# Mutating an antibody Fv against a putative monooxygenase

The target was a putative antibiotic biosynthesis monooxygenase from Parachlamydiaceae, possibly a single domain of it: MLTVIAKITARQDQVLATKEVLENLVASTLKEEGCRSYELYESIEEKNVFIFHEEWESKELLDRHLASKHIADFVERSHELLAKPVEIDLLKKV

The starting antibody Fv was: VH: QVQLKESGPGLVAPSQSLSITCTVSGFSITPAIFNWVRQPPEKGLEWLGMIRSSGSTYYNSALKSRLSITKDNSKSQVFLKMNSLQTDDTARYYCAMFELFRGLTYWGQGTLVTVSA VL: NIMMTQSPSSLAVSAGEKVTMSCKSSQSKGKPKPGDSPLAWYQQKPGQSPKLLIYWASVRNSGVPDRFTGSGSGTDFTLTINSVQTEDLAVYYCHQDKGPNTFGGGTKLEIK

Co-folded model of the target and the binder:
Amino acid sequence: MLTVIAKITARQDQVLATKEVLENLVASTLKEEGCRSYELYESIEEKNVFIFHEEWESKELLDRHLASKHIADFVERSHELLAKPVEIDLLKKV
Amino acid sequence: QVQLKESGPGLVAPSQSLSITCTVSGFSITPAIFNWVRQPPEKGLEWLGMIRSSGSTYYNSALKSRLSITKDNSKSQVFLKMNSLQTDDTARYYCAMFELFRGLTYWGQGTLVTVSA
Amino acid sequence: NIMMTQSPSSLAVSAGEKVTMSCKSSQSKGKPKPGDSPLAWYQQKPGQSPKLLIYWASVRNSGVPDRFTGSGSGTDFTLTINSVQTEDLAVYYCHQDKGPNTFGGGTKLEIK
């Protein structure tokens, strides 16, 4: 079991558009082999900040997800939507 | 931790083909994007092409008829093949790994290829 | 097709001086397209491989000193070194991952 935290910071004028793209990403990702959970959160204090909390069965299946078309499509859109690069942490439960 | 190492022929005769292998350790290459970049002696960096995580390739249009980039995920290797070498293809050839949402964060030390009779 | 134009091609400065160098992209006529990578800056010290310095036009890579500042958007980008150190002797390349010739020609910085 592999835990992933991804922090996404939208441009101030792209918050709604970013949220929509991320919600569509949830729908696509939940269909993938090895995706145990894929949850999207909005920051309470920073309205342009979103967090994914993800659980994957293995690193190989996470890697397949990262190579997917819907991730590639998101990467292409991210330059116009995001204020800074996505910040990704791979975690193991202690 | 992550290391890229290019391995090539060193010396190649004109009109022959070049094959270079980039061996990656400390990281899975499956999700990664690799670029090939060359640098002639005392000159700037010239982008040759890339291979995306999917295996899709994109090449420098001036050179694309002579280039082929492939990879083997199971061996953690990325390959550059270049045909019909001429003396102005003499350069140090680098592989570089693009880190998602960042840039070309890891570079090999490069391998010098000299094209001479 | 994107061309990256860097200026100046070389410069020499004394340690402690401020340096500014420019990178311009030929795709200037429109908004960034989906899939375009933001501008990056690379440092290549003599005898070494290039090293990522700045990505996303203005974000410093891990371990890069804060005297290095990237700025700009669209087609016009700037790398600034606020107080040049002797170890900053290098060629600086800009790069935007969009088709052939995606590296600029470089700016050679000499310390004198």

The site combined a largely helical stretch, from Asp63 to His79, with the following loop and the strand carrying Ile88. In the starting model the heavy chain lay along the helical part, with heavy Phe101 among hydrophobic side chains, while the light chain covered His79, Lys84 and Pro85.

Antibody residues are labelled heavy or light and numbered sequentially along each chain; unlabelled residues belong to the target. Nothing was measured in a lab: every structure was predicted, and each effect was judged from the modelled interface. Each variant was built on, and compared with, the best design so far, called the template.

## Heavy R52Y + light P34K

Heavy Arg52 grazed Ala72, and light Pro34 grazed Glu76. The pair was predicted to be severely damaging. No reliable complex emerged, and such faint original contacts did not explain why.

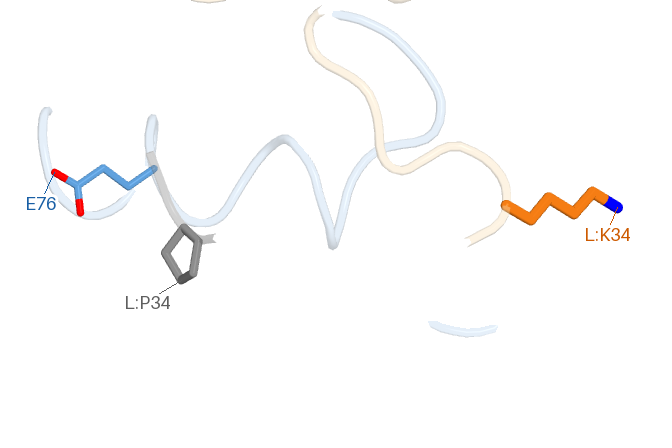
Light P34K near Glu76, overlaid on the template's pose, with the old side chain gray, the new one orange and the target blue. These views use one predicted model apiece and draw its polar contacts as dashes; the text counts only contacts that most of the models share.

## Heavy F101Y + light G35E

Heavy Phe101 nestled among Phe74, Val75, Val86 and Ile88; light Gly35 had no consistent partner. This variant was computed to be highly unfavorable. Its placement was uncertain, but a hydroxyl in such nonpolar surroundings could be costly, as could the loss of glycine's flexibility.

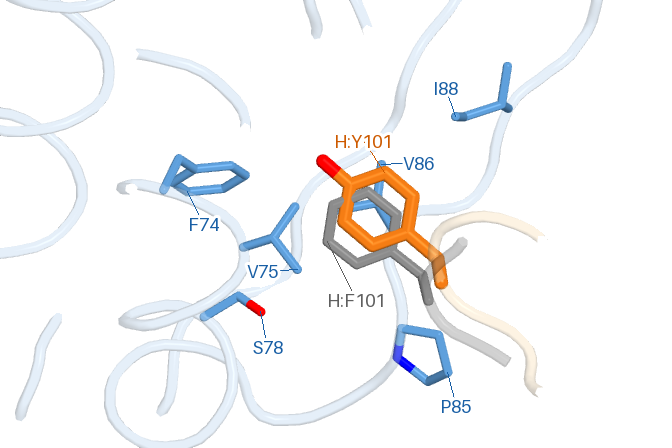
Heavy F101Y with Phe74, Val75, Val86 and Ile88.

## Heavy R52K + heavy S53R

Heavy Arg52 brushed Ala72, and heavy Ser53 rested on Ala67. Changing both was predicted to be damaging. The model found no convincing arrangement; arginine may have been too bulky so near the helix.

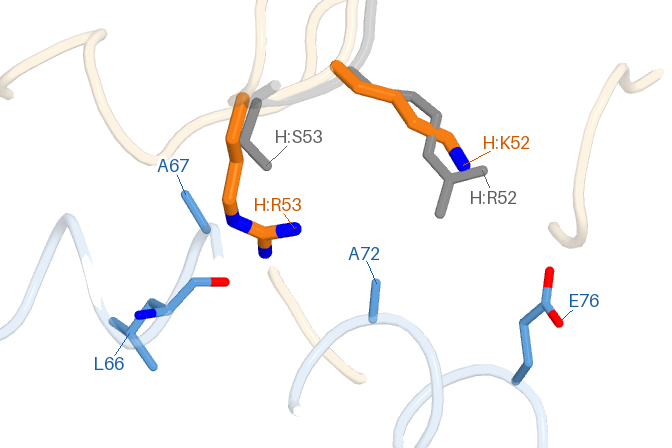
Heavy R52K + heavy S53R near Ala67, Ala72 and Glu76.

## Heavy P31Y + light W56V

Heavy Pro31 leaned on Asp63, while light Trp56 spanned His79, Lys84 and Pro85. The result was computed to be strongly unfavorable. No trustworthy pose remained. Valine could hardly cover the same surface as an indole, though the proline's loss may also have mattered.

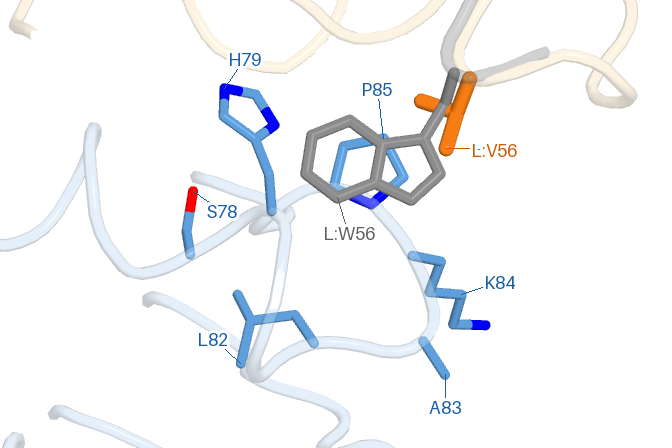
Light W56V with His79, Lys84 and Pro85, overlaid on the template's pose.

## Heavy S54D + light V59Y

Heavy Ser54 had no lasting contact, and light Val59 just reached Pro85. These mutations were predicted to be advantageous, and the variant became the template. Light Tyr59 lay against Lys84 and Pro85, plausibly because a flat ring suits proline and lysine's aliphatic stem. Heavy Asp54 found no steady partner, but heavy Arg52 gained a salt bridge to Glu76 and heavy Pro31 reached Leu66.

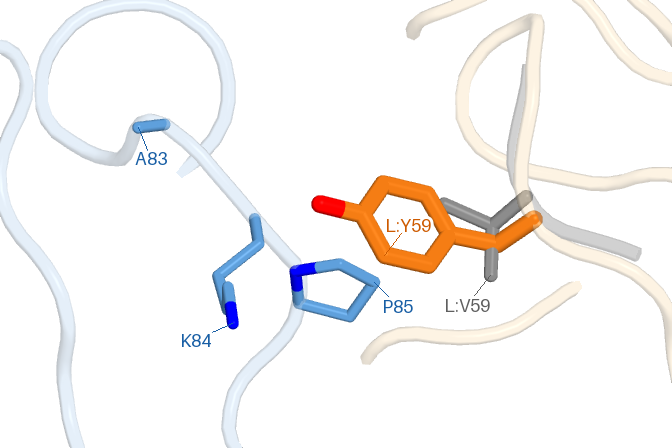
Light V59Y beside Lys84 and Pro85.

## Heavy R102Y + light Y59T

Heavy Arg102 made no steady contact; light Tyr59 covered Lys84 and Pro85. Replacing them was predicted to be very damaging, and no dependable pose was found. Threonine probably covered less, but valine had been workable there, so heavy Arg102 may have mattered indirectly.

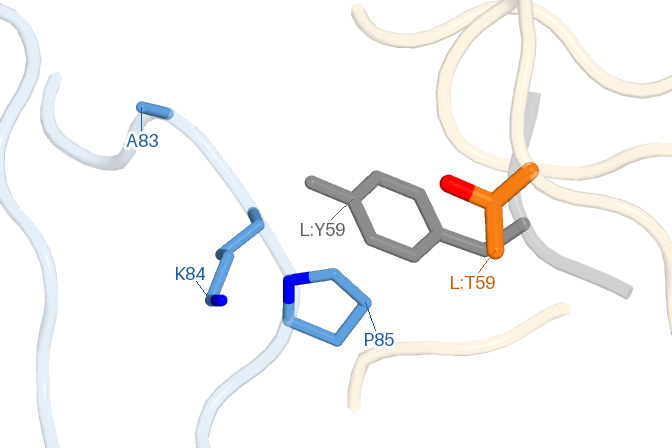
Light Y59T beside Lys84 and Pro85.

## Light S37N + light P38A

Both residues faced His79, light Ser37 loosely and light Pro38 snugly. The combination was computed to be favorable and was carried forward. Light Asn37 hydrogen-bonded to His79 while light Ala38 kept the packing, suggesting that the longer amide reached the histidine better. Light Gly35 gained a backbone hydrogen bond to Arg11, and heavy Arg52 traded its Glu76 salt bridge for a hydrogen bond to the Ala72 backbone.

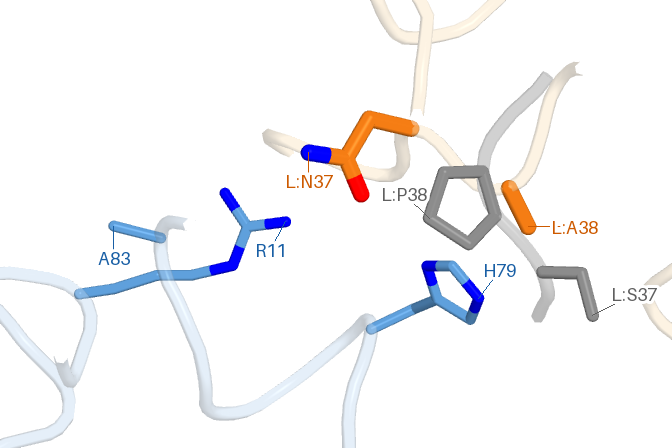
Light S37N + light P38A near Arg11 and His79, with the old binder overlaid on the new pose.

## Light A38G + light Y59V

Light Ala38 sat against His79, and light Tyr59 against Lys84 and Pro85. Trimming both was computed to be unfavorable. Light Gly38 scarcely met His79, and light Val59 retained only Pro85. Polar contacts reshuffled, including a new hydrogen bond from light Asp97 to His79, but apparently did not offset the lost packing.

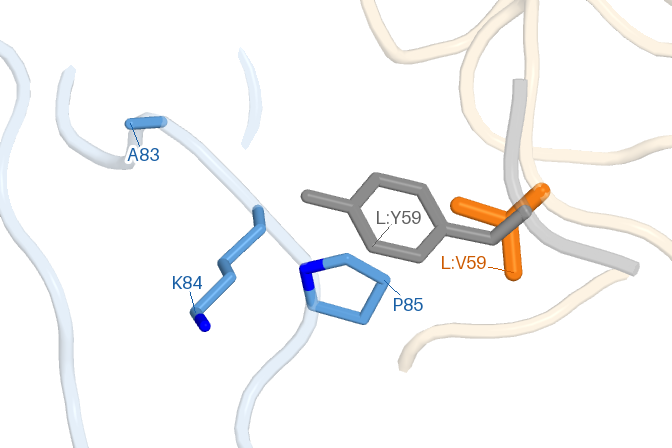
Light Y59V beside Lys84 and Pro85.

## Heavy R52L + light D36N

Heavy Arg52 hydrogen-bonded to the Ala72 backbone; light Asp36 skimmed Arg11 and His79. The prediction here was for a severely damaging effect. Neither replacement held a contact, light Asn37 lost its His79 bond, and heavy Phe101 left Ser78. Leucine cannot donate arginine's hydrogen bonds, and losing the acid near Arg11 may have added to the cost.

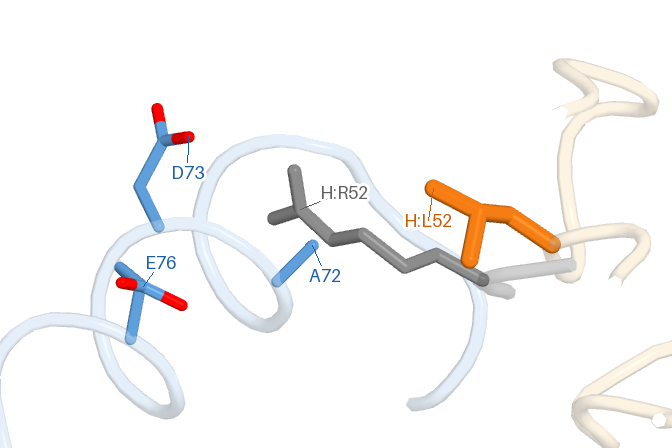
Heavy R52L near Ala72, Asp73 and Glu76.

## Heavy P31V + light W56Y

Heavy Pro31 touched Asp63 and Leu66, and light Trp56 spread over Ser78, His79, Leu82, Lys84 and Pro85. Though conservative in appearance, the pair was computed to be very unfavorable. The complex could not be placed reliably. The indole's breadth, the proline's rigidity or both may have been needed.

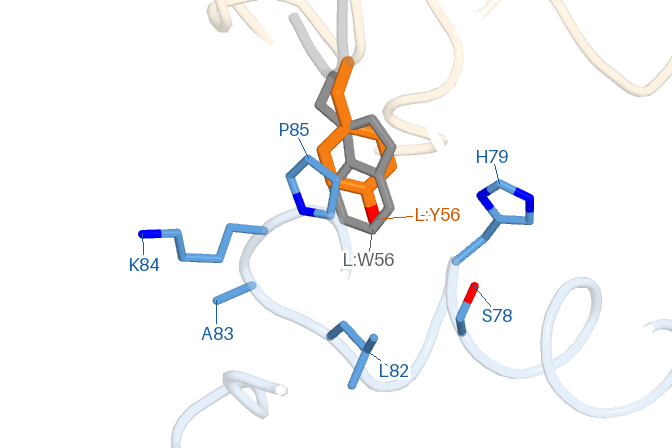
Light W56Y with Ser78, His79, Leu82, Lys84 and Pro85.

## Heavy L100T + light A38L

Heavy Leu100 met Val75, and light Ala38 met His79. Together the mutations were predicted to be highly damaging, leaving no credible pose. Threonine may have been too short and polar for Val75, or leucine too large for a space that had accepted proline and alanine.

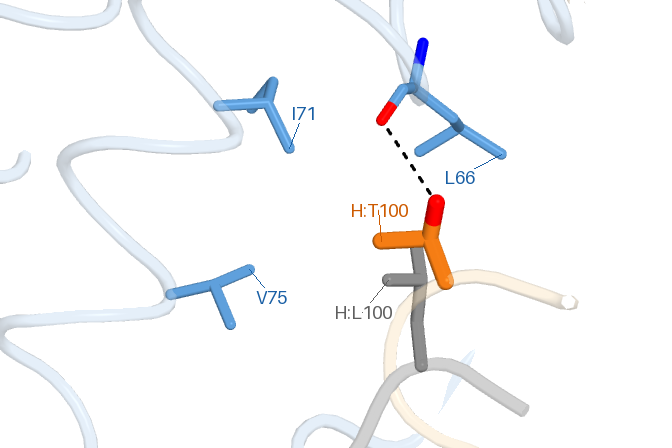
Heavy L100T near Leu66, Ile71 and Val75.

## Light K33V + light G35L

Light Lys33 formed a salt bridge with Glu80, and the light Gly35 backbone bonded to Arg11. The variant was predicted to be advantageous and took over as the template. Neither new residue held a target contact, and heavy Arg52 lost its Ala72 bond. However, light Asp36 now packed against His79 and bonded through its backbone to Arg11, while light Asn37 bonded to the Leu82 backbone. The benefit probably came from resettling CDR-L1.

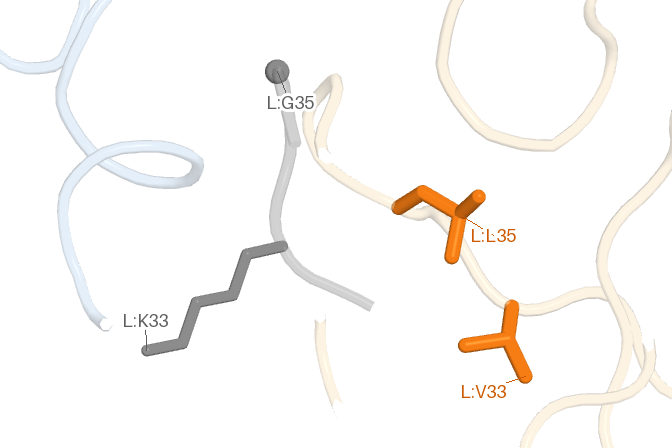
Light K33V + light G35L, with the old binder overlaid on the new pose and no target residue close enough to draw.

## Heavy P31N + light N37D

Heavy Pro31 rested on Asp63; light Asn37 hydrogen-bonded to His79 and the Leu82 backbone. This pairing was computed to be strongly unfavorable. Heavy Asn31 touched Asp63 and Ala67, while light Asp37 gave up both bonds for a salt bridge with Arg11. Aspartate cannot donate to a backbone carbonyl, which may explain the switch.

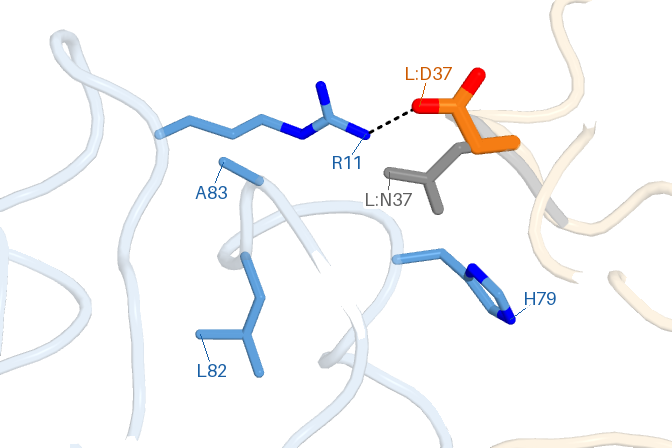
Light N37D among Arg11, His79 and Leu82.

## Heavy F34M + light D97E

Heavy Phe34 had no stable target contact, and light Asp97 was marginally in touch with His79. Their replacement was computed to be favorable, giving a new template. Neither position gained a contact, and light Asp36 lost its Arg11 bond, but heavy Tyr58 now packed against and hydrogen-bonded to Glu76. The effect was presumably indirect.

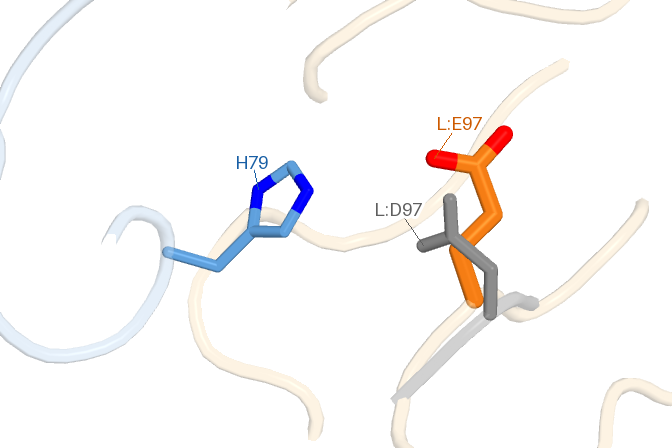
Light D97E near His79.

## Heavy S53A + light K98V

Heavy Ser53 bonded to the Leu66 backbone and sat on Ala67; light Lys98 had no regular partner. The mutations were predicted to be tolerated, with essentially no change, so the template stood. Heavy Ala53 kept the Ala67 packing without the hydrogen bond, and light Asp36 slipped off His79. Small size seemed to matter more than the hydroxyl.

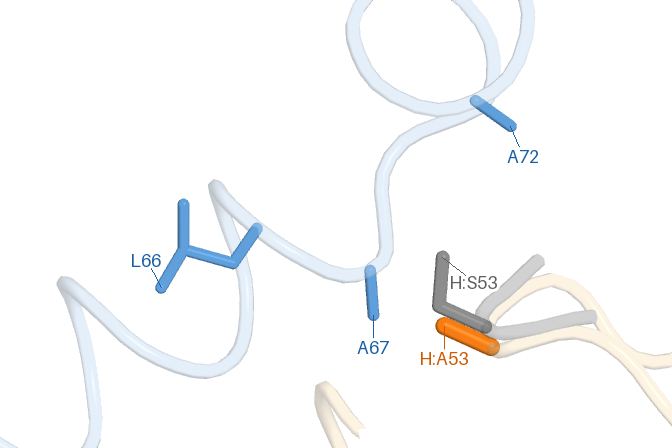
Heavy S53A beside Leu66 and Ala67.

## Heavy P31I + light N101Q

Heavy Pro31 contacted Asp63 and Leu66, whereas light Asn101 held no contact. The outcome was computed to be unfavorable. Heavy Ile31 touched Asp63 and Ala67, and light Gln101 remained unengaged. Heavy Thr30 left Asp63, heavy Asp54 left Ala72, and heavy Ser53 switched its bond from Leu66 to Ala67, suggesting a shift along the helix.

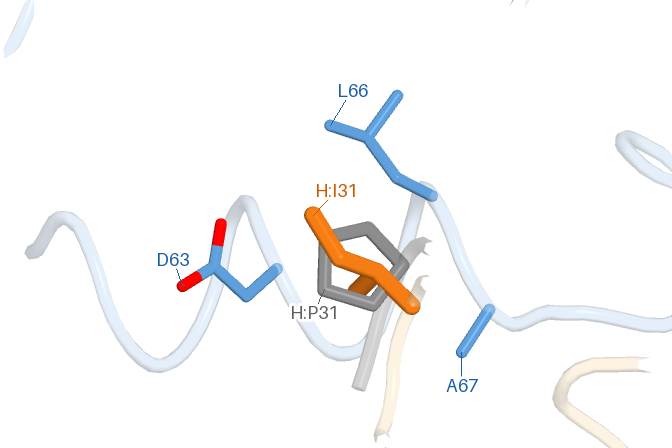
Heavy P31I with Asp63, Leu66 and Ala67.

## Heavy D54N + heavy L100E

Heavy Asp54 lay against Lys69 and Ala72, and heavy Leu100 against Val75. This variant was predicted to be severely damaging. Heavy Asn54 only brushed Ala67, heavy Glu100 stayed on Val75, and heavy Tyr58 and light Asn37 both lost packing. Removing an acid near Lys69 and placing one against a valine were both plausible costs.

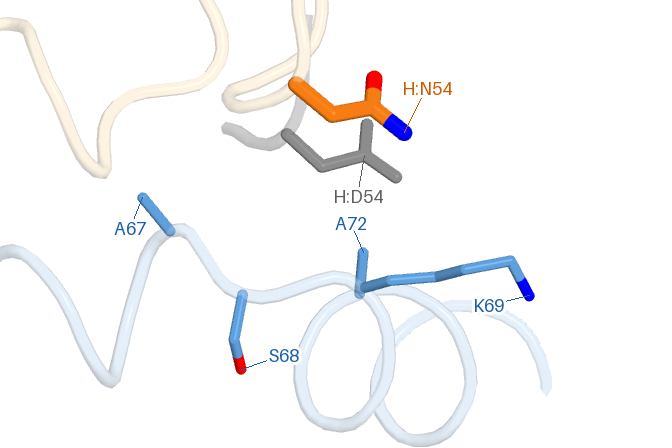
Heavy D54N near Ala67, Lys69 and Ala72.

## The final design

The best design carried heavy F34M + S54D and light K33V + G35L + S37N + P38A + V59Y + D97E: VH: QVQLKESGPGLVAPSQSLSITCTVSGFSITPAIMNWVRQPPEKGLEWLGMIRSDGSTYYNSALKSRLSITKDNSKSQVFLKMNSLQTDDTARYYCAMFELFRGLTYWGQGTLVTVSA VL: NIMMTQSPSSLAVSAGEKVTMSCKSSQSKGKPVPLDNALAWYQQKPGQSPKLLIYWASYRNSGVPDRFTGSGSGTDFTLTINSVQTEDLAVYYCHQEKGPNTFGGGTKLEIK

Its interface was confidently modelled and predicted to be far better than the starting one.

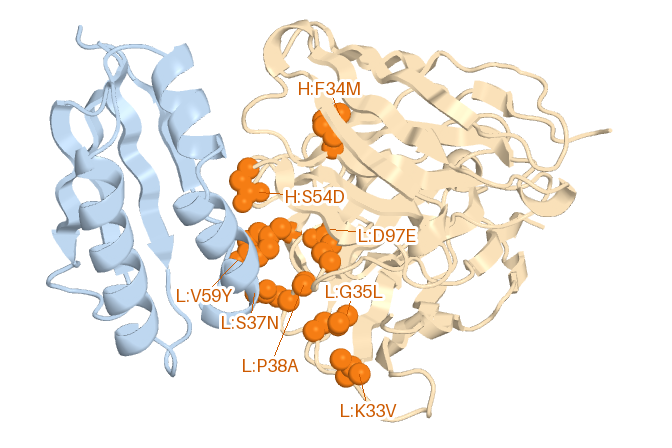
The final complex, with the target pale blue, the binder pale orange and the mutated side chains as orange spheres.

## What this target wants from a binder

Because mutations came in pairs, each preference remained an inference. The predictions favored a nonpolar core: heavy Phe101 among Phe74, Val75, Ser78, Val86 and Ile88, with heavy Leu100 on Val75. They also favored broad aromatic cover over the Lys84–Pro85 loop, from light Tyr55, Trp56 and Tyr59. Around His79 they preferred an amide at light 37, able to bond to the Leu82 backbone too, flanked by light Asp36 and a compact light Ala38.

Along the helical face, the models favored heavy Pro31 on Asp63 and Leu66, a small residue at heavy 53, and heavy Asp54 near Lys69. Heavy Arg52 ended up bonded to the Ala72 backbone and salt-bridged to Asp73 and Glu76, with heavy Tyr58 also engaging Glu76.

The predictions argued against polar groups at heavy 100 and 101, smaller side chains at light 56 and 59, and replacing heavy Pro31 or Arg52. Nor did they favor salt bridges for their own sake: one was lost in an improved variant, and another was gained in a much poorer one.